Reading an antibody interface on a resolvase

The surface this antibody Fv covers is a patchwork of helices and loops on a resolvase from Gammaproteobacteria, possibly just one domain of that protein. It offers hydrophobic side chains, charged groups and stretches of exposed backbone.

Target sequence: MLSAGLASARARGRNGGRPYKMTPVKLRLAMASMGQSETKVSTLCQELGITRQTLYRHISPVGQLRADGIKLLNRG

Starting design: VH: QVQLVQSGAEVKKPGASVKVSCKASGYNIGFFLSHWVRQAPGQGLEWMGRIGHGKKKNKYAPRLQDRVTMTRDTSTSTVYMELSSLRSEDTAVYYCARLDNDPNAYWGQGTTVTVSS VL: DVVMTQSPLSLPVTLGQPASISCKSSQSLLYFDGYNYLNWFQQRPGQSPRRLIYEASNRSSGVPDRFSGSGSGTDFTLKISRVEAEDVGVYYCMQDLQYPLTFGQGTRLEIK

Predicted structure:
């Protein structure tokens, strides 16, 4: 008898992702852009797959890291 | 431990250039903005500019942009500030700093530059 | 450029008494992200500056709790609840919302 739990786990897997997570790679890309006068923040967030709230939690408008950004880059 | 150590005092004549170094330890200078701030005798603090990381362009204070150049050497973990066409009003203590919104800011010990004939 | 205006510029205080320093910006430092981009620095005689407060009200590491920052938008205050001899020096506000970064003129705190 096939387990209903296995089929349900597979279905939930299709819907369970976290698409807006900041990563070290995404943060380094954001650091290259933030603090430039021509940067469109909405476009940057769309391209990186993060929210504006997530972006600003890590880096300021002038391109300086916030505490969460420093923690992410320090691997600790 | 984060530490910024600057080159020694300089005495220059008007019209010369000065290049001040700032060696960073305890972090990767390629991931953080490096700022330069100066202070004339008895005066307040004046932001001069900051060095970008990666391909990010430098930003300079508009009053200084024609005379200041800032560079980075990641292999030696050192940043530099060069100010050309020196005048007597450029006499100041020059600081390098990391000003992130970490709970701490970090400043070098300062480099005195004296411009006199 | 964002102009930062401090008052008073000279602040004699009796040891053990409170002190208060005002900083006003020519533009709002409260950004759409909800943060105030305002810092307070202390410079003791003969020393490099040291950050006391970031984001208007957060104490930097190792800063005694007698220091507090408050305010939002264009009006900010640094308070010292009980001045100690080691607090002698010059205090600067600085904005880091936009380039160029700019400082207030400084407030010189002295024990009278």
């Amino acid at each position: 008898m096939l387990s209903a739990g296995l089929a349900s786990a597979r279905a939930r897997g299709r819907n369970g992702g976290r698409p807006y997570k900041m990563t070290p790679v995404k943060l380094r890309l954001a650091m290259a852009s933030m603090g430039q006068s021509e940067t469109k923040v909405s476009t940057l967030c769309q391209e990186l797959g993060i929210t504006r709230q997530t972006l600003y939690r890590h880096i300021s408008p002038v391109g300086q890291l916030r505490a969460d950004g420093i923690k992410l880059l320090n691997r600790g | 431990q984060v530490q910024l150590v600057q080159s020694g005092a300089e005495v220059k004549k008007p019209g010369a250039s000065v290049k001040v170094s700032c060696k960073a330890s305890g972090y990767n200078i390629g991931f953080f903005l490096s700022h330069w701030v100066r202070q004339a005798p008895g005066q307040g603090l004046e932001w001069m500019g900051r060095i970008g990381h990666g391909k990010k362009k430098n930003k300079y204070a508009p009053r200084l942009q024609d005379r200041v150049t800032m560079t980075r050497d990641t292999s030696t973990s050192t940043v530099y500030m060069e100010l050309s066409s020196l005048r007597s009003e450029d006499t100041a203590v020059y600081y390098c700093a990391r000003l992130d919104n970490d709970p701490n800011a970090y400043w070098g010990q300062g480099t005195t530059v004296t411009v006199s004939s | 450029d964002v102009v930062m205006t401090q008052s008073p510029l000279s602040l004699p205080v009796t040891l053990g008494q409170p002190a208060s320093i005002s900083c006003k910006s020519s533009q709002s430092l409260l950004y759409f992200d909800g943060y105030n981009y305002l810092n307070w620095f202390q410079q003791r005689p003969g020393q490099s500056p040291r950050r006391l407060i970031y984001e208007a009200s957060n104490r930097s590491s190792g800063v005694p709790d007698r220091f507090s920052g408050s305010g939002s938008g264009t009006d900010f205050t640094l308070k010292i609840s009980r001045v100690e001899a080691e607090d002698v020096g010059v205090y600067y506000c600085m904005q880091d919302l936009q380039y160029p970064l700019t400082f207030g003129q400084g407030t010189r705190l002295e024990i009278k």

All structures and effects described here are computed from models of the binding interface, not measured. Numbering is sequential along each chain, without a standard antibody scheme. Binder residues carry the label VH or VL, and all others belong to the target.

At the start, the target loop from S60 to R66 lies against both chains. VH H35 and VL D96 hydrogen-bond to Q64, VH N101 pairs backbones with L65, and VL E55 forms a salt bridge with R66. On the flanks, VH F31 rests against R28 and L73, and VL Y31 against Y56 and P61. Each step is made on, and compared with, the best design so far.

What happens when VH K56G removes a side chain from CDR-H2?

Prediction: Computed binding goes up, and the mutation is kept. The lysine hydrogen-bonds to the backbone of M31 and M34 and lies against A32 and Q36, whereas glycine only grazes A32 and Q36. Meanwhile, VH H53 gains a hydrogen bond to the G63 backbone. Confining a long, charged side chain here may cost more than its contacts repay.

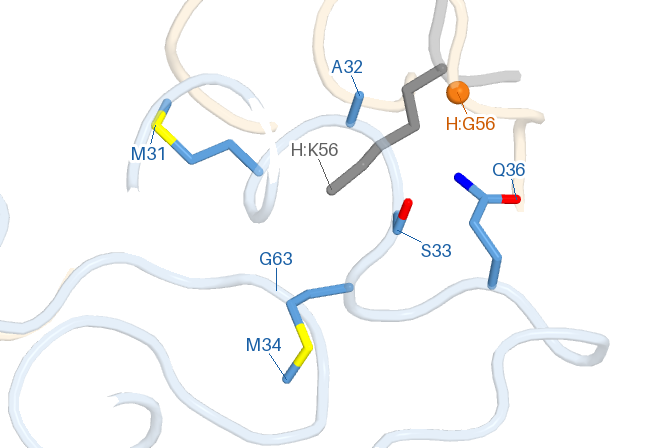
VH K56G near target M31, A32, M34 and Q36, with the old side chain in gray, the new residue in orange and the target in blue. Only one of the repeated predictions is pictured each time, with dashes for its possible hydrogen bonds; only those that persist from model to model count as bonds in the text.

How does the same loop respond to VH H53A?

Prediction: Modelled affinity is about the same, so histidine stays. Alanine still touches M31 but cannot make the side-chain bond to G63. Elsewhere, VH N101 gains contact with R66, and VH D100 loses its hydrogen bond to the L65 backbone. The histidine ring seems to add little overall.

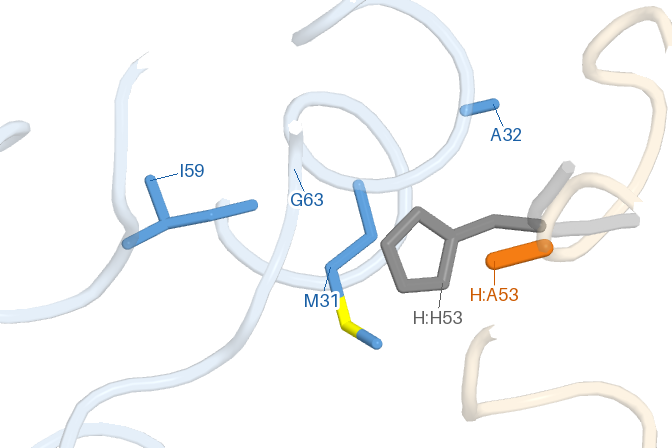
VH H53A beside target M31, A32, I59 and G63.

What follows from exchanging aromatics with VL Y37F in CDR-L1 and VL Y99W in CDR-L3?

Prediction: The pair is expected to reduce affinity and is dropped. Phenylalanine preserves the packing on S60 and P61. Tryptophan still meets V62, but lacks the tyrosine's bond to that residue's backbone and its contact with G35. Among other shifts, VL Y35 stops bonding to R66. The lost hydrogen bonds may matter, though neither mutation is tested alone.

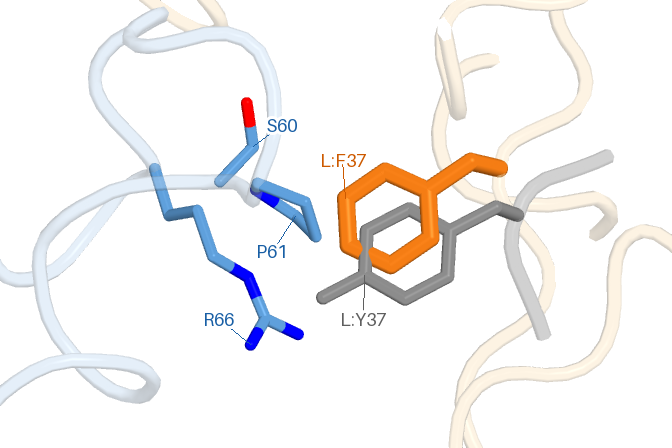
VL Y37F with target S60, P61 and R66.

What if VH F32S in CDR-H1 is combined with VL D96V in CDR-L3?

Prediction: Computed affinity falls, and neither mutation is retained. Serine leaves the hydrophobic patch of L65 and I70 that phenylalanine covers. Valine only brushes V62 and Q64, and cannot replace the aspartate's hydrogen bond to Q64. Either loss could account for the result, which a new bond from the VH L99 backbone to Q64 does not offset.

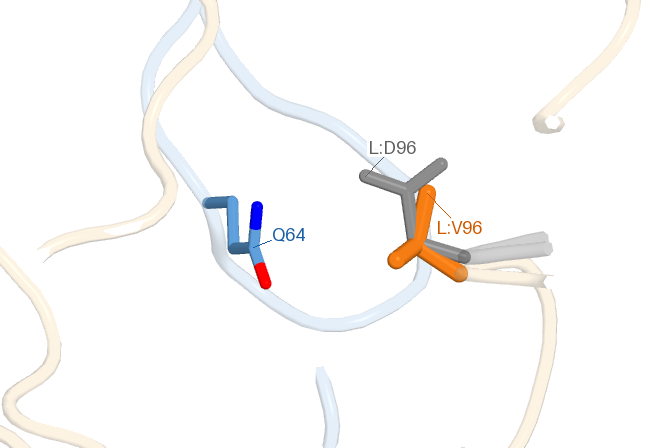
VL D96V next to target Q64.

How does an aliphatic side chain fare in CDR-H2, with VH H53L?

Prediction: Computed binding hardly moves, and the best design so far stands. Leucine packs against M31 without bonding to G63. The VH L99 backbone gains a bond to Q64, while those from VH D100 to L65 and VL D96 to Q64 disappear. As with alanine, touching M31 may be all this position needs.

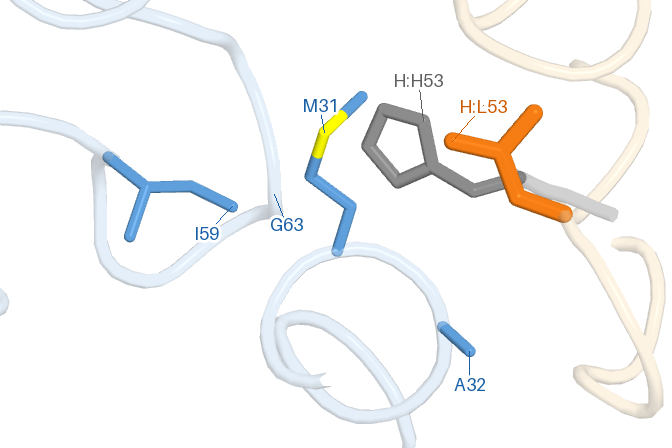
VH H53L among target M31, A32, I59 and G63.

What does a negative charge do in CDR-H1, through VH G30E?

Prediction: Affinity is expected to stay level, and glycine remains. Neither residue holds a lasting contact with the target, although VH N101 picks up packing on R66. The new charge appears to have no partner.

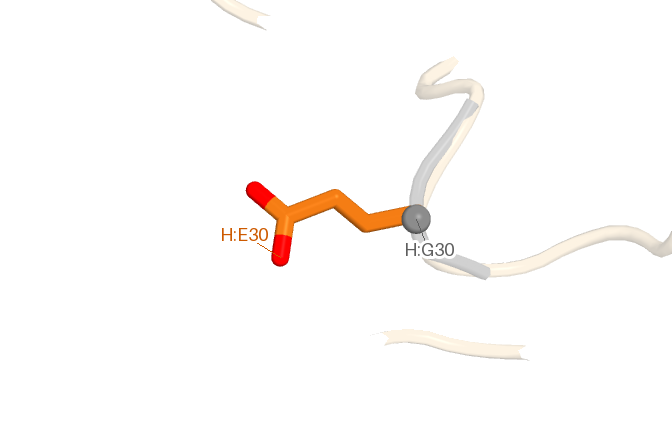
VH G30E, with no target residue near enough to be drawn.

What comes of VH S34M in CDR-H1 together with VH G56K in CDR-H2?

Prediction: This combination is predicted to diminish binding and is set aside. Neither serine nor methionine at VH 34 engages the target. The lysine recovers its bonds to the M31 and M34 backbone, but VH L33 and VH H53 lose their contacts with G63, and VH D100 its bond to L65. The first step points to lysine as a liability, though methionine may contribute too.

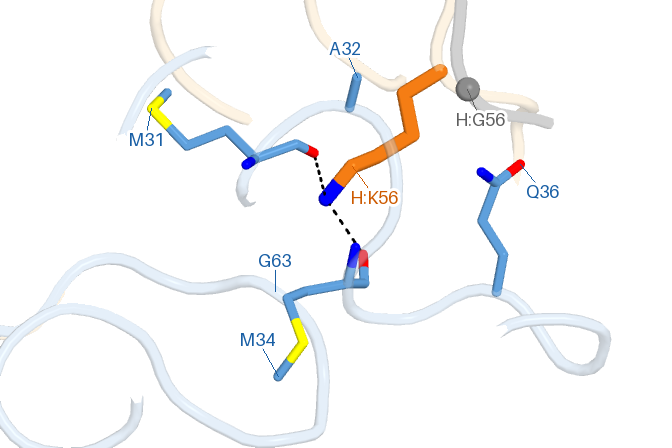
VH G56K near target M31, A32, M34, Q36 and G63.

Where do VH L33Y in CDR-H1 and VL E55I in CDR-L2 take the design?

Prediction: Computed binding goes down, so both are discarded. Tyrosine covers G63 and Q64 as leucine does, but isoleucine only skims R66, where glutamate forms a salt bridge. CDR-H3 also loses contacts with L65 and A67. Depriving R66 of its countercharge is a plausible cause, but cannot be separated from the added bulk at VH 33.

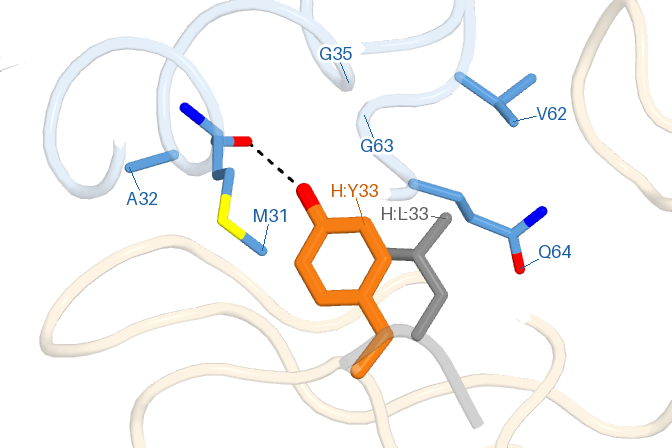
VH L33Y facing target V62, G63 and Q64.

What is the effect of trading a ring for an acid in CDR-L1, with VL F32E?

Prediction: The mutation is expected to enhance affinity, and it joins the best design so far. Phenylalanine has no stable partner on the target, while glutamate forms a salt bridge with R52 and lies against Y56. Unlike the glutamate tried at VH 30, this one finds an opposite charge within reach, which likely explains the difference.

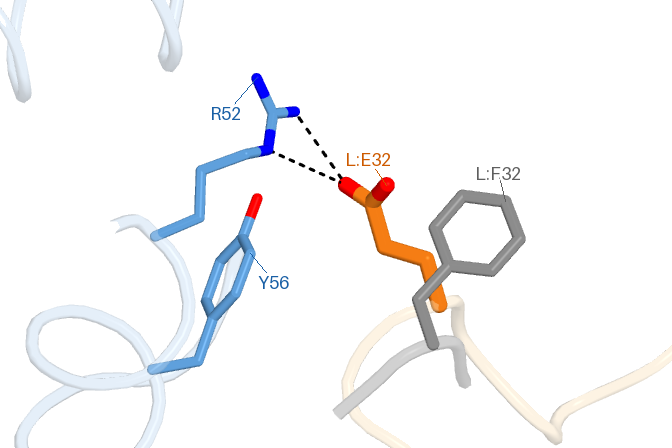
VL F32E with target R52 and Y56.

How do VH K57Y in CDR-H2 and VL Y37F in CDR-L1 behave together?

Prediction: Modelled affinity falls, and the pair is left behind. Tyrosine at VH 57 still touches Q36, but the backbone hydrogen bond to it is gone. VL F37 keeps S60 and P61 and adds R66, which also gains a salt bridge from VL D33, while VL Y99 parts from G35. Both steps containing VL Y37F fare worse, yet each includes another mutation, so the value of that hydroxyl remains uncertain.

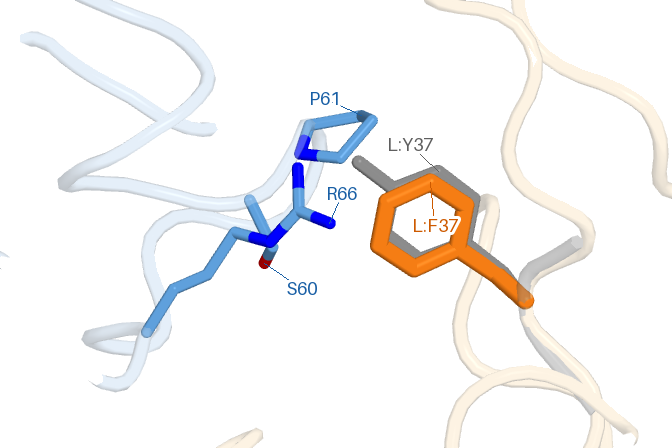
VL Y37F alongside target S60, P61 and R66.

And what of VH K57Q on its own?

Prediction: Glutamine is predicted to diminish binding, so lysine stays. The residue shifts from Q36 to A32, packing there and bonding to its backbone. VH N101 gains a bond to Q64, but VL Y99 again loses G35. Both replacements at VH 57 give up the positive charge and the bond to Q36, suggesting that one or both matter.

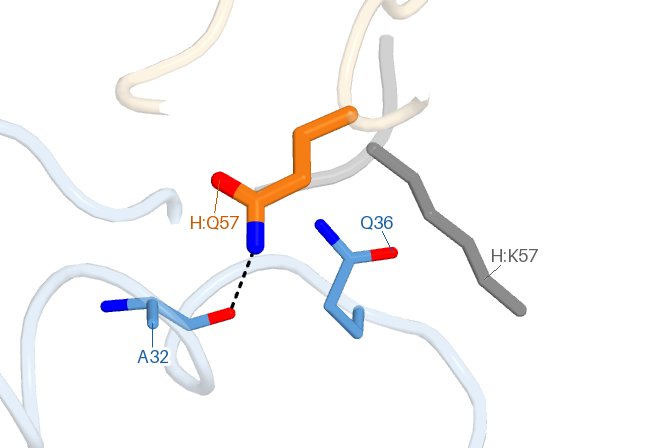
VH K57Q near target A32 and Q36.

What does a larger hydrophobic residue do in CDR-L3, with VL L97F?

Prediction: Expected affinity falls, and leucine is retained. Both side chains make only glancing contact with P61 and V62, so the contacts do not explain this result.

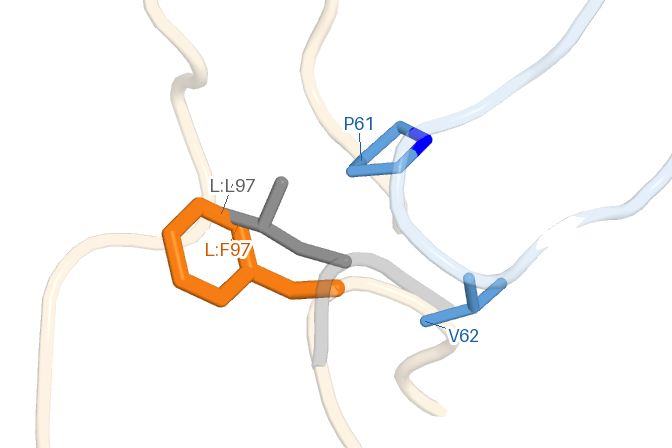
VL L97F beside target P61 and V62.

What happens when VH H53A in CDR-H2 is paired with VH D102S in CDR-H3?

Prediction: Together they are predicted to boost binding, and both are carried forward. Alanine keeps M31 and gives up the bond to G63, while serine rests on A67 just as aspartate does. Elsewhere, VH N101 gains a hydrogen bond to Q64 and VL L97 settles against P61. Since VH H53A alone is neutral in an earlier background, the small, uncharged serine may be helping CDR-H3 to seat, but its effect is not isolated.

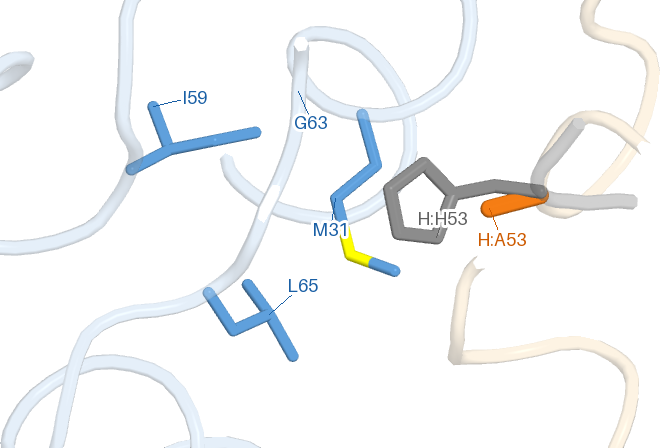
VH H53A with target M31, I59, G63 and L65.

How does that CDR-H3 position take an aromatic ring, in VH S102Y?

Prediction: Computed binding goes down, leaving serine in place. Tyrosine reaches beyond A67 to I70 and K71. However, VH F32 loses I70, VH F31 loses L73, and VH N101 no longer bonds to Q64. The ring seems to win its contacts by displacing more useful ones.

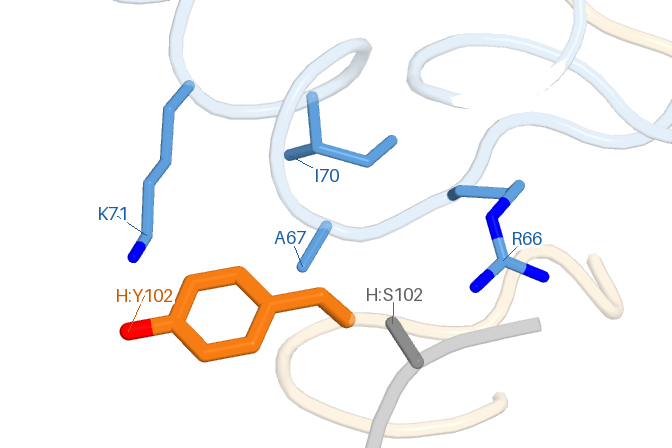
VH S102Y against target R66, A67, I70 and K71.

What if VH A53R puts a long, basic side chain into CDR-H2?

Prediction: Little change in affinity is expected, and alanine stays. Arginine keeps the M31 contact and restores a bond to the G63 backbone. VH R50 and VH K59 gain bonds to G35 and S37 respectively, but the salt bridge from VH K57 to E38 is lost, as are bonds from VH N101 to Q64 and VL E32 to Y56. Gains and losses appear to cancel.

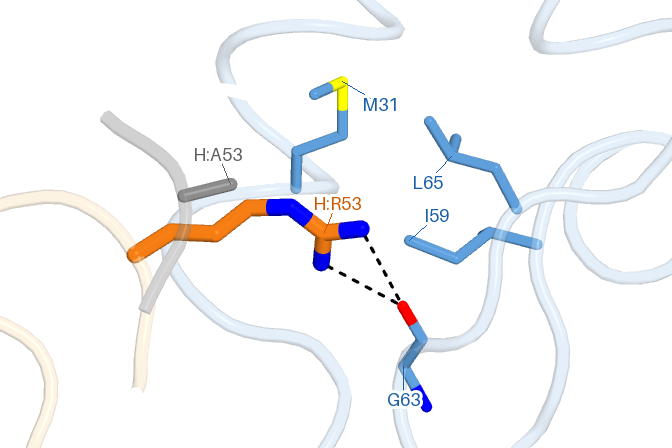
VH A53R among target M31, I59, G63 and L65.

What does returning to phenylalanine in CDR-L1, with VL E32F, do in this background?

Prediction: The reversal is expected to reduce affinity, so glutamate remains. Phenylalanine forfeits the salt bridge with R52, along with the hydrogen bond and packing at Y56, and makes no lasting contact in exchange. The forward and reverse mutations agree, which strengthens the case for an acid here.

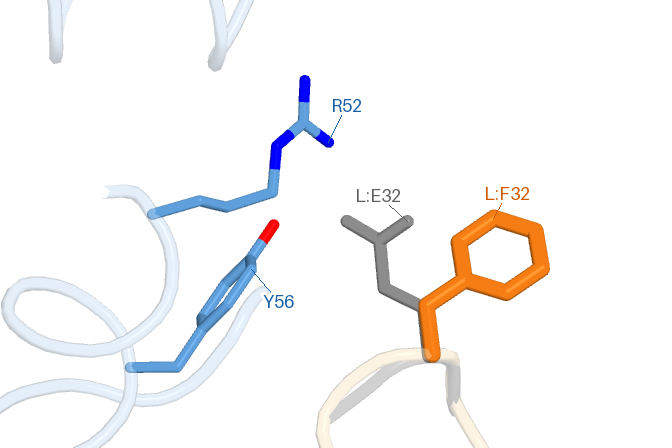
VL E32F near target R52 and Y56.

What does a shorter hydrophobic residue do in CDR-L3, with VL L97V?

Prediction: Modelled binding is essentially unchanged, and leucine is kept. Leucine now packs on P61, whereas valine only grazes P61 and V62. That packing seems to be worth little.

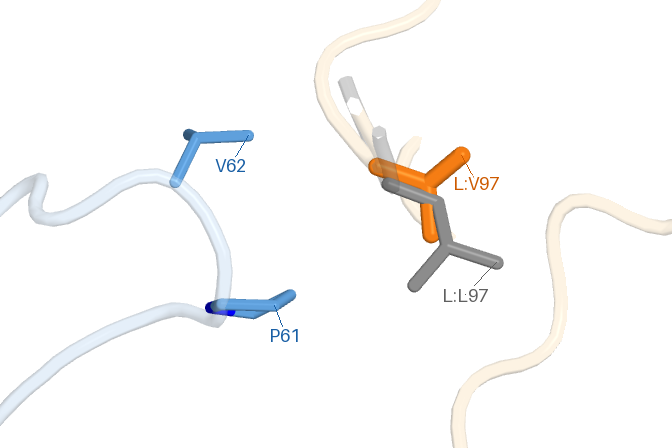
VL L97V next to target P61 and V62.

The best design overall carries VH H53A, VH K56G, VH D102S and VL F32E. Its predicted binding is far better than that of the start, and its interface is modelled with confidence.

Final design: VH: QVQLVQSGAEVKKPGASVKVSCKASGYNIGFFLSHWVRQAPGQGLEWMGRIGAGKGKNKYAPRLQDRVTMTRDTSTSTVYMELSSLRSEDTAVYYCARLDNSPNAYWGQGTTVTVSS VL: DVVMTQSPLSLPVTLGQPASISCKSSQSLLYEDGYNYLNWFQQRPGQSPRRLIYEASNRSSGVPDRFSGSGSGTDFTLKISRVEAEDVGVYYCMQDLQYPLTFGQGTRLEIK

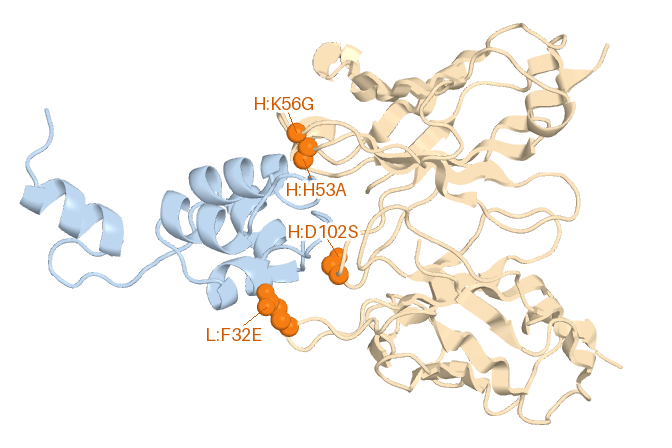
The whole final complex, with the target in pale blue, the binder in pale orange and the side chains that differ from the start as orange spheres.

The predictions favor a binder that surrounds the target's S60 to R66 loop with polar partners: VH H35, VH N101 and VL D96 for Q64, VL E55 and VL Y35 for R66, and VL Y99 for the V62 backbone. Aromatic rings complete the cover, with VH F31 and VH F32 over L73, L65 and I70, and VL Y31 and VL Y37 around P61. Support for these positions comes from modelled contacts and paired mutations, so their individual worth is uncertain.

Single mutations speak more directly. They favor glutamate at VL 32, facing R52 and Y56, glycine over lysine at VH 56, and lysine at VH 57, near Q36 and E38. Serine suits VH 102, while VH 53 accepts small, aliphatic or basic side chains, all of which touch M31. The models argue against bulky rings at VH 102 and VL 97 and, more tentatively, against replacing the acids at VL 55 and VL 96 with hydrophobic residues. On this surface, they favor side chains that find a complementary partner without unsettling the contacts of their neighbors.